# Substitutions in a minibinder against DCAF13

The surface this binder covers on DDB1- and CUL4-associated factor 13 (DCAF13) is mostly β-sheet, with an exposed edge strand and hydrophobic side chains bordered by charged ones. The target is a bilaterian sequence, possibly a single domain, identified by orthology to the human protein.

Target sequence: MKLRPNAISWNPMEAFSFTCANEDYNLYTFDIRNLSDPRRVYMGHTNAVMDIDYSPTGTEFVSGSYDRSVRIFPVEAYRSRFGSV

Starting binder, 94 residues: DRESRSEIVLDVDLGDLRLRIFLTIHRHDGDYTHIDPDPRDLNGDAPDDEPDRAFLKIIKAFLRELARERDGDDDEAAIVERALRRTVEALRAS

Structure prediction before any mutation:
Amino acid sequence: MKLRPNAISWNPMEAFSFTCANEDYNLYTFDIRNLSDPRRVYMGHTNAVMDIDYSPTGTEFVSGSYDRSVRIFPVEAYRSRFGSV
Amino acid sequence: DRESRSEIVLDVDLGDLRLRIFLTIHRHDGDYTHIDPDPRDLNGDAPDDEPDRAFLKIIKAFLRELARERDGDDDEAAIVERALRRTVEALRAS
Repeated sequence: MKLRPNAISWNPMEAFSFTCANEDYNLYTFDIRNLSDPRRVYMGHTNAVMDIDYSPTGTEFVSGSYDRSVRIFPVEAYRSRFGSV
Repeated sequence: DRESRSEIVLDVDLGDLRLRIFLTIHRHDGDYTHIDPDPRDLNGDAPDDEPDRAFLKIIKAFLRELARERDGDDDEAAIVERALRRTVEALRAS
């Protein structure tokens, strides 16, 4: 998998976990202890994702994209796609 | 229903940048929330290049303020409006 992250944000409640905002229109959550596969994939943006920030509780994050939209994703989103999780 | 839609309008004045921002908020319970900002001039007319540049300037600060707005009782429109107002305040102070 090729990553072209524009931004990353660390989960404030899980020190080993971070999420990437990527040029491929998706966001990916990784565990730094196993970088071979993402734990979760968040889809929905229709252009490169430019920025990401986690809520202080680590239960949500927000993303901004060149598709001119903002999304709030629950970390445990009902319809998000899962890679290796 | 698990879906809802809200709209807010907010005038933003950063001195050299004056916008009327229309925000449409689509909430999908148990899933994501989608926010569509539509920046306009103060007459509500379609913008030239300036409103798009303004939005790009504020997006990062807006994301930070939005991420910090956790309130179990407030609806999404109130949360989004507060985040945008705080963004304007933060940018004016810088």

The binder's third strand pairs with the target's edge at Val70 and Ile72, while its first helix lies across the sheet. Each variant is compared with its parent, the best design so far. All structures and binding effects here are computed, and no binder has been made or tested.

## 1. I35L+L63K

The binder's Ile35 pairs with target Val70 and packs against Val70 and Ile72. Its helical Leu63 covers target Asp51, Val62, Ser63, Gly64 and Val70.

I35L+L63K is likely a major setback for predicted binding, and no reliable pose emerges. Burying lysine's charge among the valines is a plausible cause, though leucine also favors a strand less than isoleucine does.

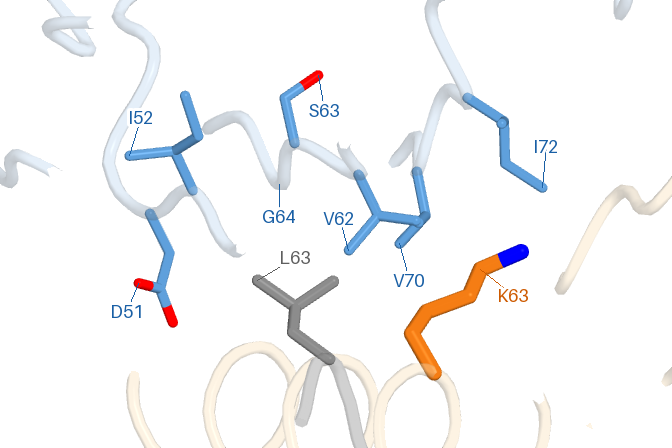
L63K beside target Asp51, Val62 and Val70, with the old side chain gray, the new one orange and target residues blue. These views use one predicted model apiece and draw its polar contacts as dashes; the discussion ignores those that don't recur across predictions.

## 2. H34I+D36Y+L63K

On the binder's strand, His34 packs against and hydrogen-bonds to target Arg71, while Asp36 grazes Ser69. Leu63 again becomes lysine.

The predicted verdict is sharply reduced binding, with no dependable placement. The recurrence of lysine casts suspicion on it, but isoleucine also cannot make histidine's side-chain hydrogen bond.

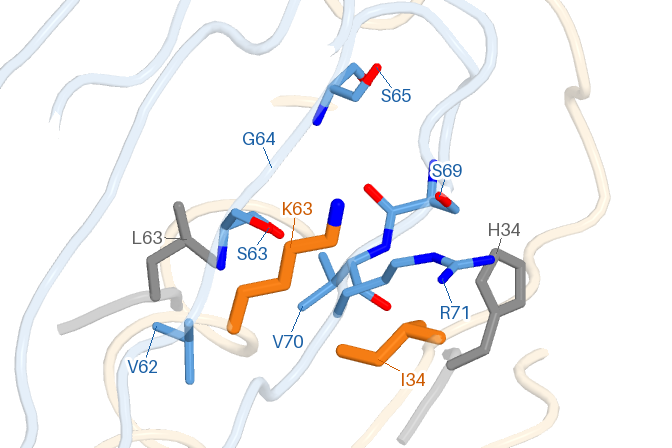
L63K and H34I overlaid on the parent's pose, near target Val62, Val70 and Arg71.

## 3. D31L+I59L+L66I

The binder's strand residue Asp31 forms a salt bridge with target Arg79. In the helix, Ile59 touches target Met50, and Leu66 touches Val62 and Ile72.

As I read the prediction, this is a heavy loss for binding. The complex is too uncertain to inspect, so the missing charge and the reshaped helix side chains all remain suspects.

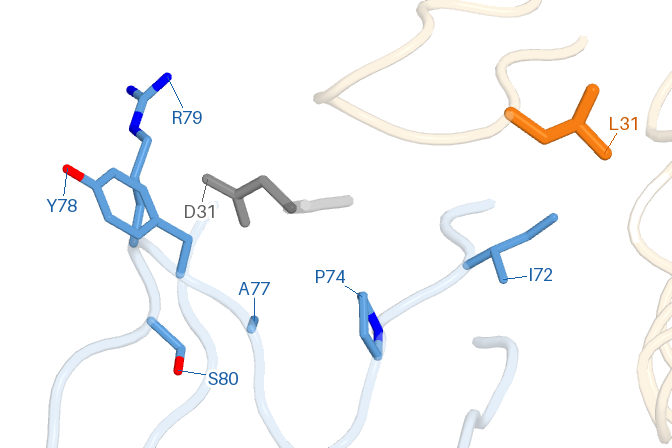
D31L overlaid on the parent's pose, near target Tyr78 and Arg79.

## 4. F62H+L63D+R64K

These are consecutive helix positions in the binder. Phe62 rests on target Val70, Leu63 covers the patch around Val62, and Arg64 only brushes Asp53.

Grafting the substitutions onto the parent greatly loosens its predicted grip, leaving no credible pose. Aspartate may be costly to bury, particularly near target Asp51, and histidine offers Val70 a more polar partner.

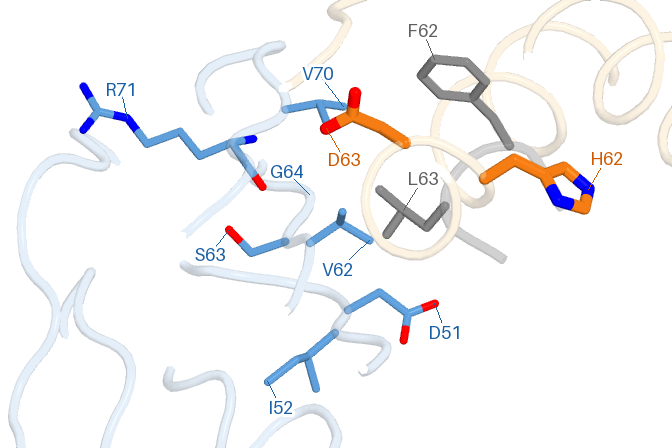
L63D and F62H overlaid on the parent's pose, near target Asp51, Val62 and Val70.

## 5. D31W+Y32W

Next to Asp31 and its salt bridge with target Arg79, the binder's Tyr32 lies against target Arg71 and Phe73.

This variant is predicted to engage the target far less strongly than the parent, and its position is unresolved. Adjacent tryptophans may crowd the strand, and the salt bridge can no longer form.

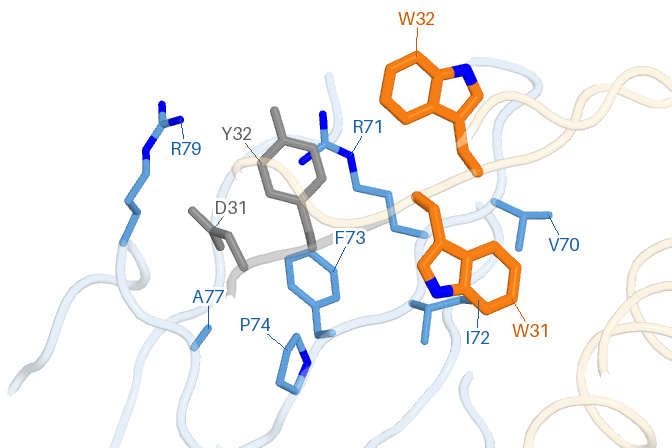
D31W+Y32W overlaid on the parent's pose, near target Arg71, Phe73 and Arg79.

## 6. Y32L+A54L+V88I

Of these binder residues, only Tyr32 steadily touches the target, at Arg71 and Phe73. Ala54 sits in the first helix and Val88 in the second.

Given these substitutions, expected binding is greatly diminished, with no trustworthy pose. Tyrosine's ring may fit better than either leucine or tryptophan, although the helix substitutions could instead disturb the binder's fold.

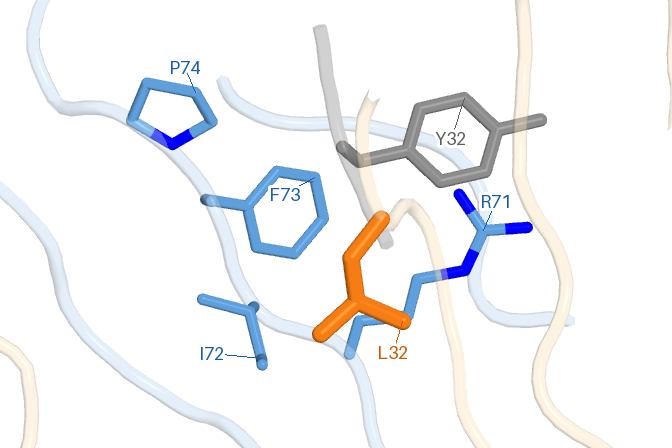
Y32L overlaid on the parent's pose, near target Arg71 and Phe73.

## 7. R64K

The binder's helical Arg64, in marginal contact with target Asp53, now changes alone and keeps its positive charge.

R64K is likely a setback for predicted binding. Lysine still skims Asp53. Elsewhere, binder Ile59 reaches target Val70, and binder His34 loses its hydrogen bond to Arg71. The local contacts do not explain the decline.

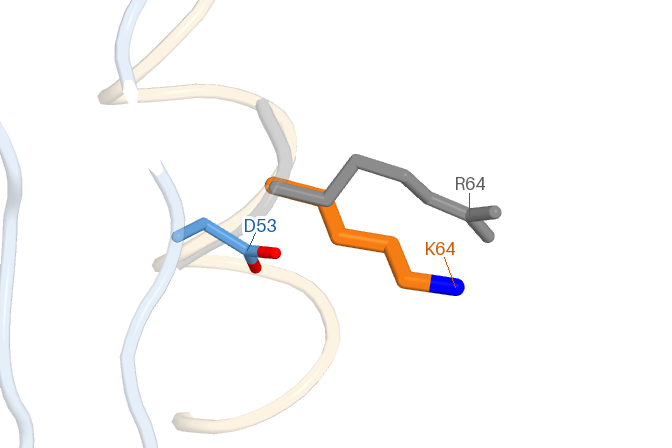
R64K beside target Asp53.

## 8. I35E+D36S+E76I

The binder's Ile35 pairs with target Val70, and Asp36 grazes Ser69. Glu76, in the second helix, lightly touches target Ile72.

The computed verdict is much reduced binding. The binder shifts, leaving its Glu35 and Ser36 just touching target Arg40 and Val41, while Ile76 still brushes Ile72. Binder Thr24 now pairs with target Arg68 and Val70, and the Asp31 salt bridge disappears. Glutamate may suit the original hydrophobic site poorly.

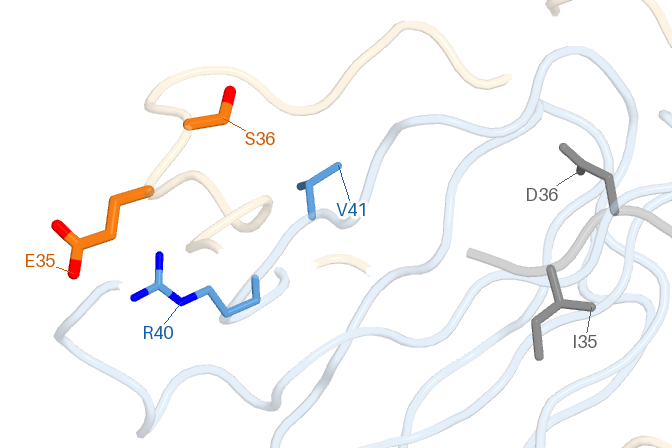
I35E and D36S near target Arg40 and Val41, with the parent overlaid on the new pose.

## 9. H34Y+I35F

Both binder residues sit in the paired strand, His34 against target Arg71 and Ile35 against Val70 and Ile72.

To my eye, the prediction shows a severe loss for binding, without a convincing pose. The larger rings may obstruct strand pairing, though neither is tested alone.

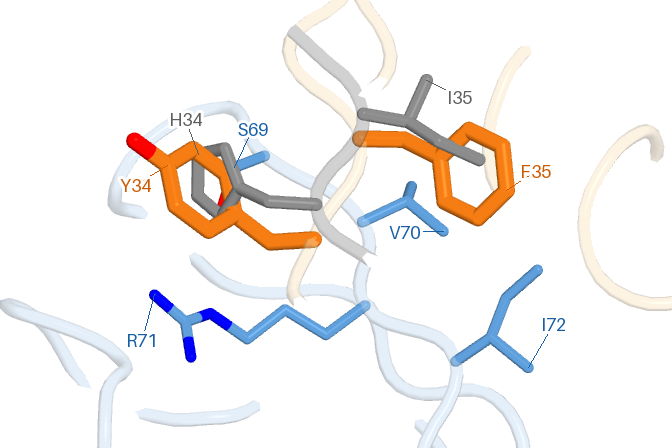
H34Y+I35F overlaid on the parent's pose, near target Val70, Arg71 and Ile72.

## 10. T33V

The binder's Thr33 packs on target Ile72 and pairs with its backbone. Valine has a similar shape, with a methyl replacing the hydroxyl.

Introducing T33V greatly weakens the parent's predicted grip, and no reliable complex forms. This single substitution suggests that the hydroxyl matters, but the contacts do not reveal why.

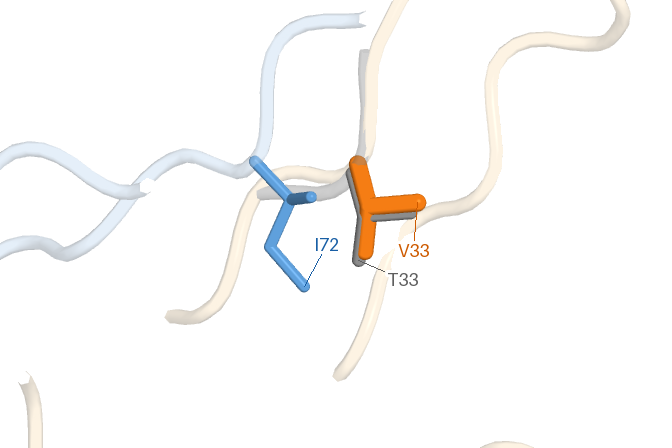
T33V beside target Ile72.

## 11. L63F+R64H+L66M

In the binder's helix, Leu63 covers the patch around target Val62, Arg64 brushes Asp53, and Leu66 touches Val62 and Ile72.

The variant is modelled as engaging the target less strongly than the parent. Binder His64 hydrogen-bonds to target Asp53, but Phe63 retains only Val62 and Val70, and Met66 makes no steady contact. The binder's Gly30 hydrogen bond to Tyr78 and Asp52 salt bridge to Arg68 also go. The bulky ring may keep the helix from settling.

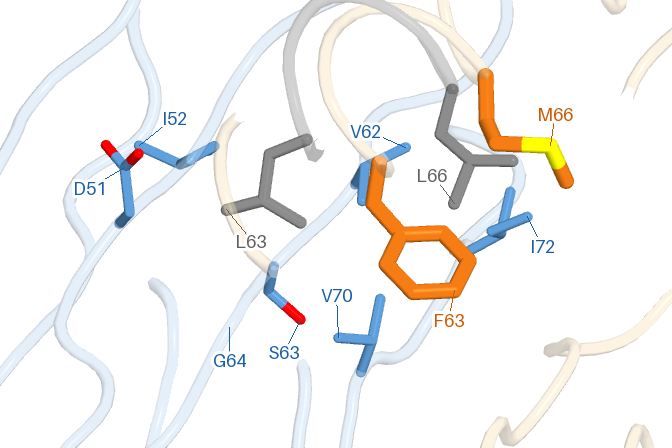
L63F and L66M near target Val62, Val70 and Ile72.

## 12. D31Q+L56H+R64E

The binder's Asp31 forms a salt bridge with target Arg79, its helical Leu56 rests on Met50, and its Arg64 skims Asp53.

With these substitutions, expected binding is strongly diminished and the pose is indeterminate. Each could contribute: glutamine removes a charge, histidine makes a hydrophobic contact more polar, and glutamate may repel Asp53.

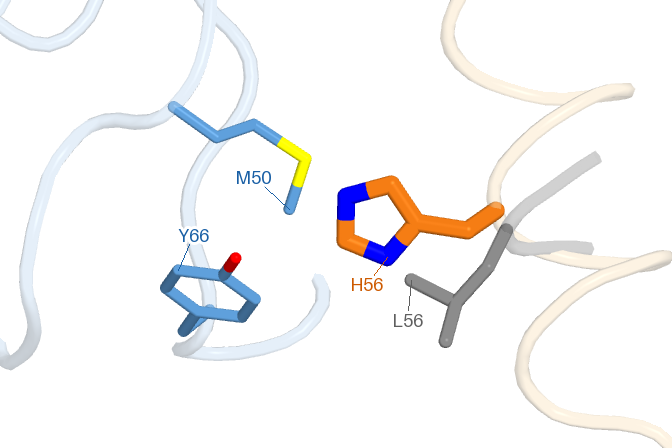
L56H overlaid on the parent's pose, near target Met50 and Tyr66.

## 13. L63V

The binder's Leu63, lying over target Asp51, Val62, Ser63, Gly64 and Val70, becomes a shorter hydrophobic residue.

L63V is likely an improvement in predicted binding, and it becomes the parent. Valine packs against target Ile52, Val62 and Val70. Binder Ile59 also reaches target Arg68, and Ala67 reaches Val62. A compact, uncharged side chain probably lets the helix seat better, consistent with the poorer variants carrying lysine, aspartate or phenylalanine here.

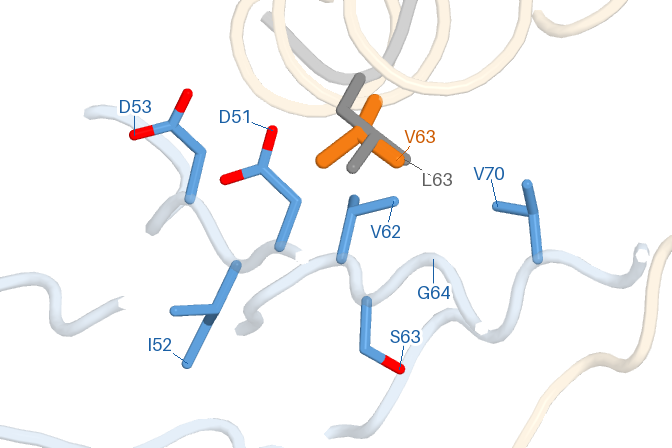
L63V among target Ile52, Val62 and Val70.

## 14. P37V+P51M

The binder's strand residue Pro37 grazes target Arg68 and Ser69. Its Pro51, in the first helix, has no steady target contact.

The predicted verdict is improved binding, and both substitutions carry forward. Val37 forms a backbone hydrogen bond with target Arg68, while Met51 stays out of contact. Binder Asp38 replaces Asp52 as Arg68's salt-bridge partner, and some packing by Ile35 and Ile59 is lost. Valine supplies the backbone NH that proline lacks, plausibly extending strand pairing, although P51M may also contribute.

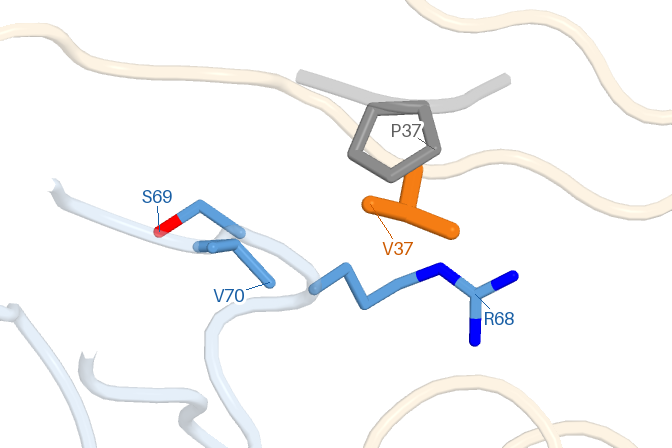
P37V beside target Arg68, Ser69 and Val70.

## 15. K60R

In the current parent, the binder's helical Lys60 packs against target Asp51.

The way I see it, K60R is a non-event for predicted binding, so the parent stays. Arginine makes the same contact, suggesting that either long, positive side chain serves here.

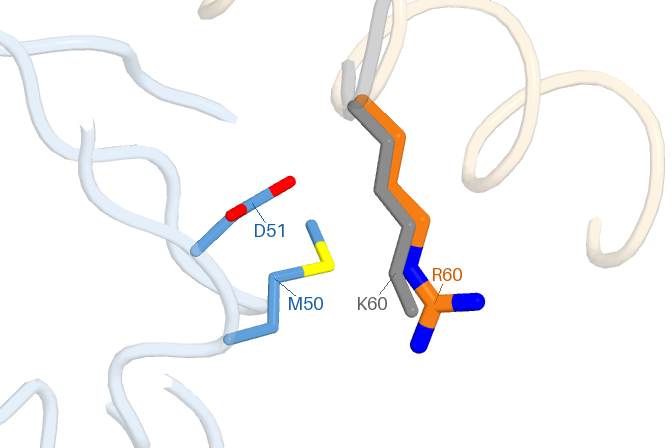
K60R beside target Met50 and Asp51.

## 16. D29A+F55T+K60R

The binder's loop residue Asp29 has no steady target contact. In its helix, Phe55 packs on target Arg68 and Lys60 on Asp51.

Grafting all three onto the parent improves its predicted grip, and they are kept. Ala29 stays clear of the target, while Thr55 packs against and hydrogen-bonds to Arg68. Arg60 now forms a salt bridge with target Asp51, packs on Met50 and hydrogen-bonds to its backbone. Binder Ile59 regains Arg68, while Asp38 loses its salt bridge.

Since K60R alone makes little difference, the gain probably needs at least one companion. Threonine's smaller size and hydroxyl make F55T a reasonable, unproven candidate.

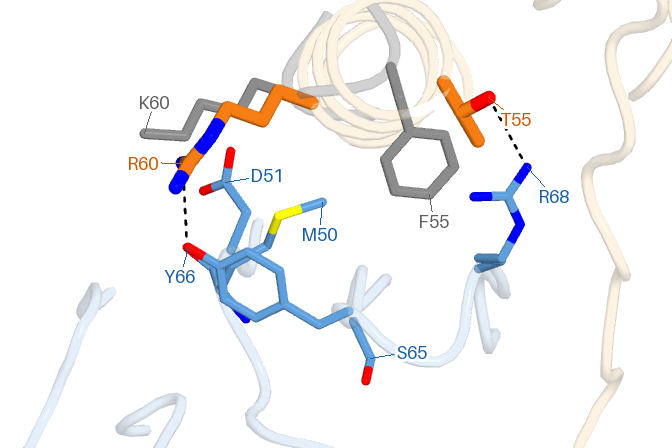
F55T and K60R near target Met50, Asp51 and Arg68.

## What this surface wants

The best design overall carries D29A+P37V+P51M+F55T+K60R+L63V. Its modelled interface is confident, and its predicted binding is far better than that of the start.

Final binder: DRESRSEIVLDVDLGDLRLRIFLTIHRHAGDYTHIDVDPRDLNGDAPDDEMDRATLKIIRAFVRELARERDGDDDEAAIVERALRRTVEALRAS

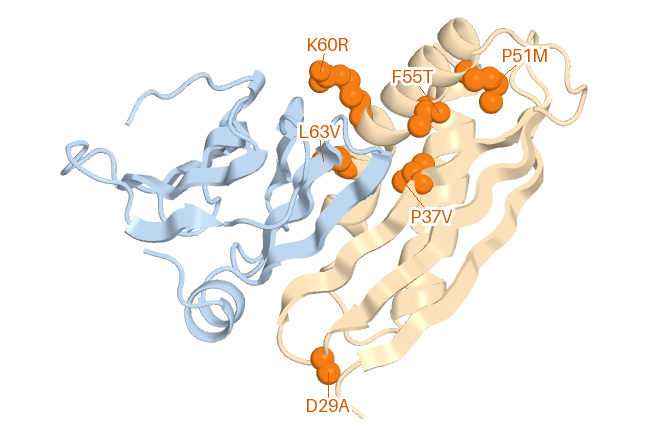
The final complex, with the target pale blue, the binder pale orange and the substituted side chains as orange spheres.

The predictions favor a binder strand paired with target Arg68, Val70 and Ile72. That means retaining Thr33 and Ile35 and providing a backbone NH at position 37. Binder Tyr32 supplies a ring against target Arg71 and Phe73, and His34 a hydrogen bond to Arg71.

On the binder's helix, they favor compact, hydrophobic Val63 against target Ile52, Val62 and Val70, surrounded by nonpolar Leu56, Ile59, Phe62 and Leu66. Complementary polar groups line the rim: binder Asp52 and Thr55 meet target Arg68, binder Arg60 meets target Asp51, and binder Arg70 meets target Glu60.

The predictions argue against charge or bulk at binder position 63, charge at 35, and larger rings along the paired strand, though this evidence comes from combined substitutions. Even conservative changes need care, since T33V and R64K each reduce predicted binding on their own.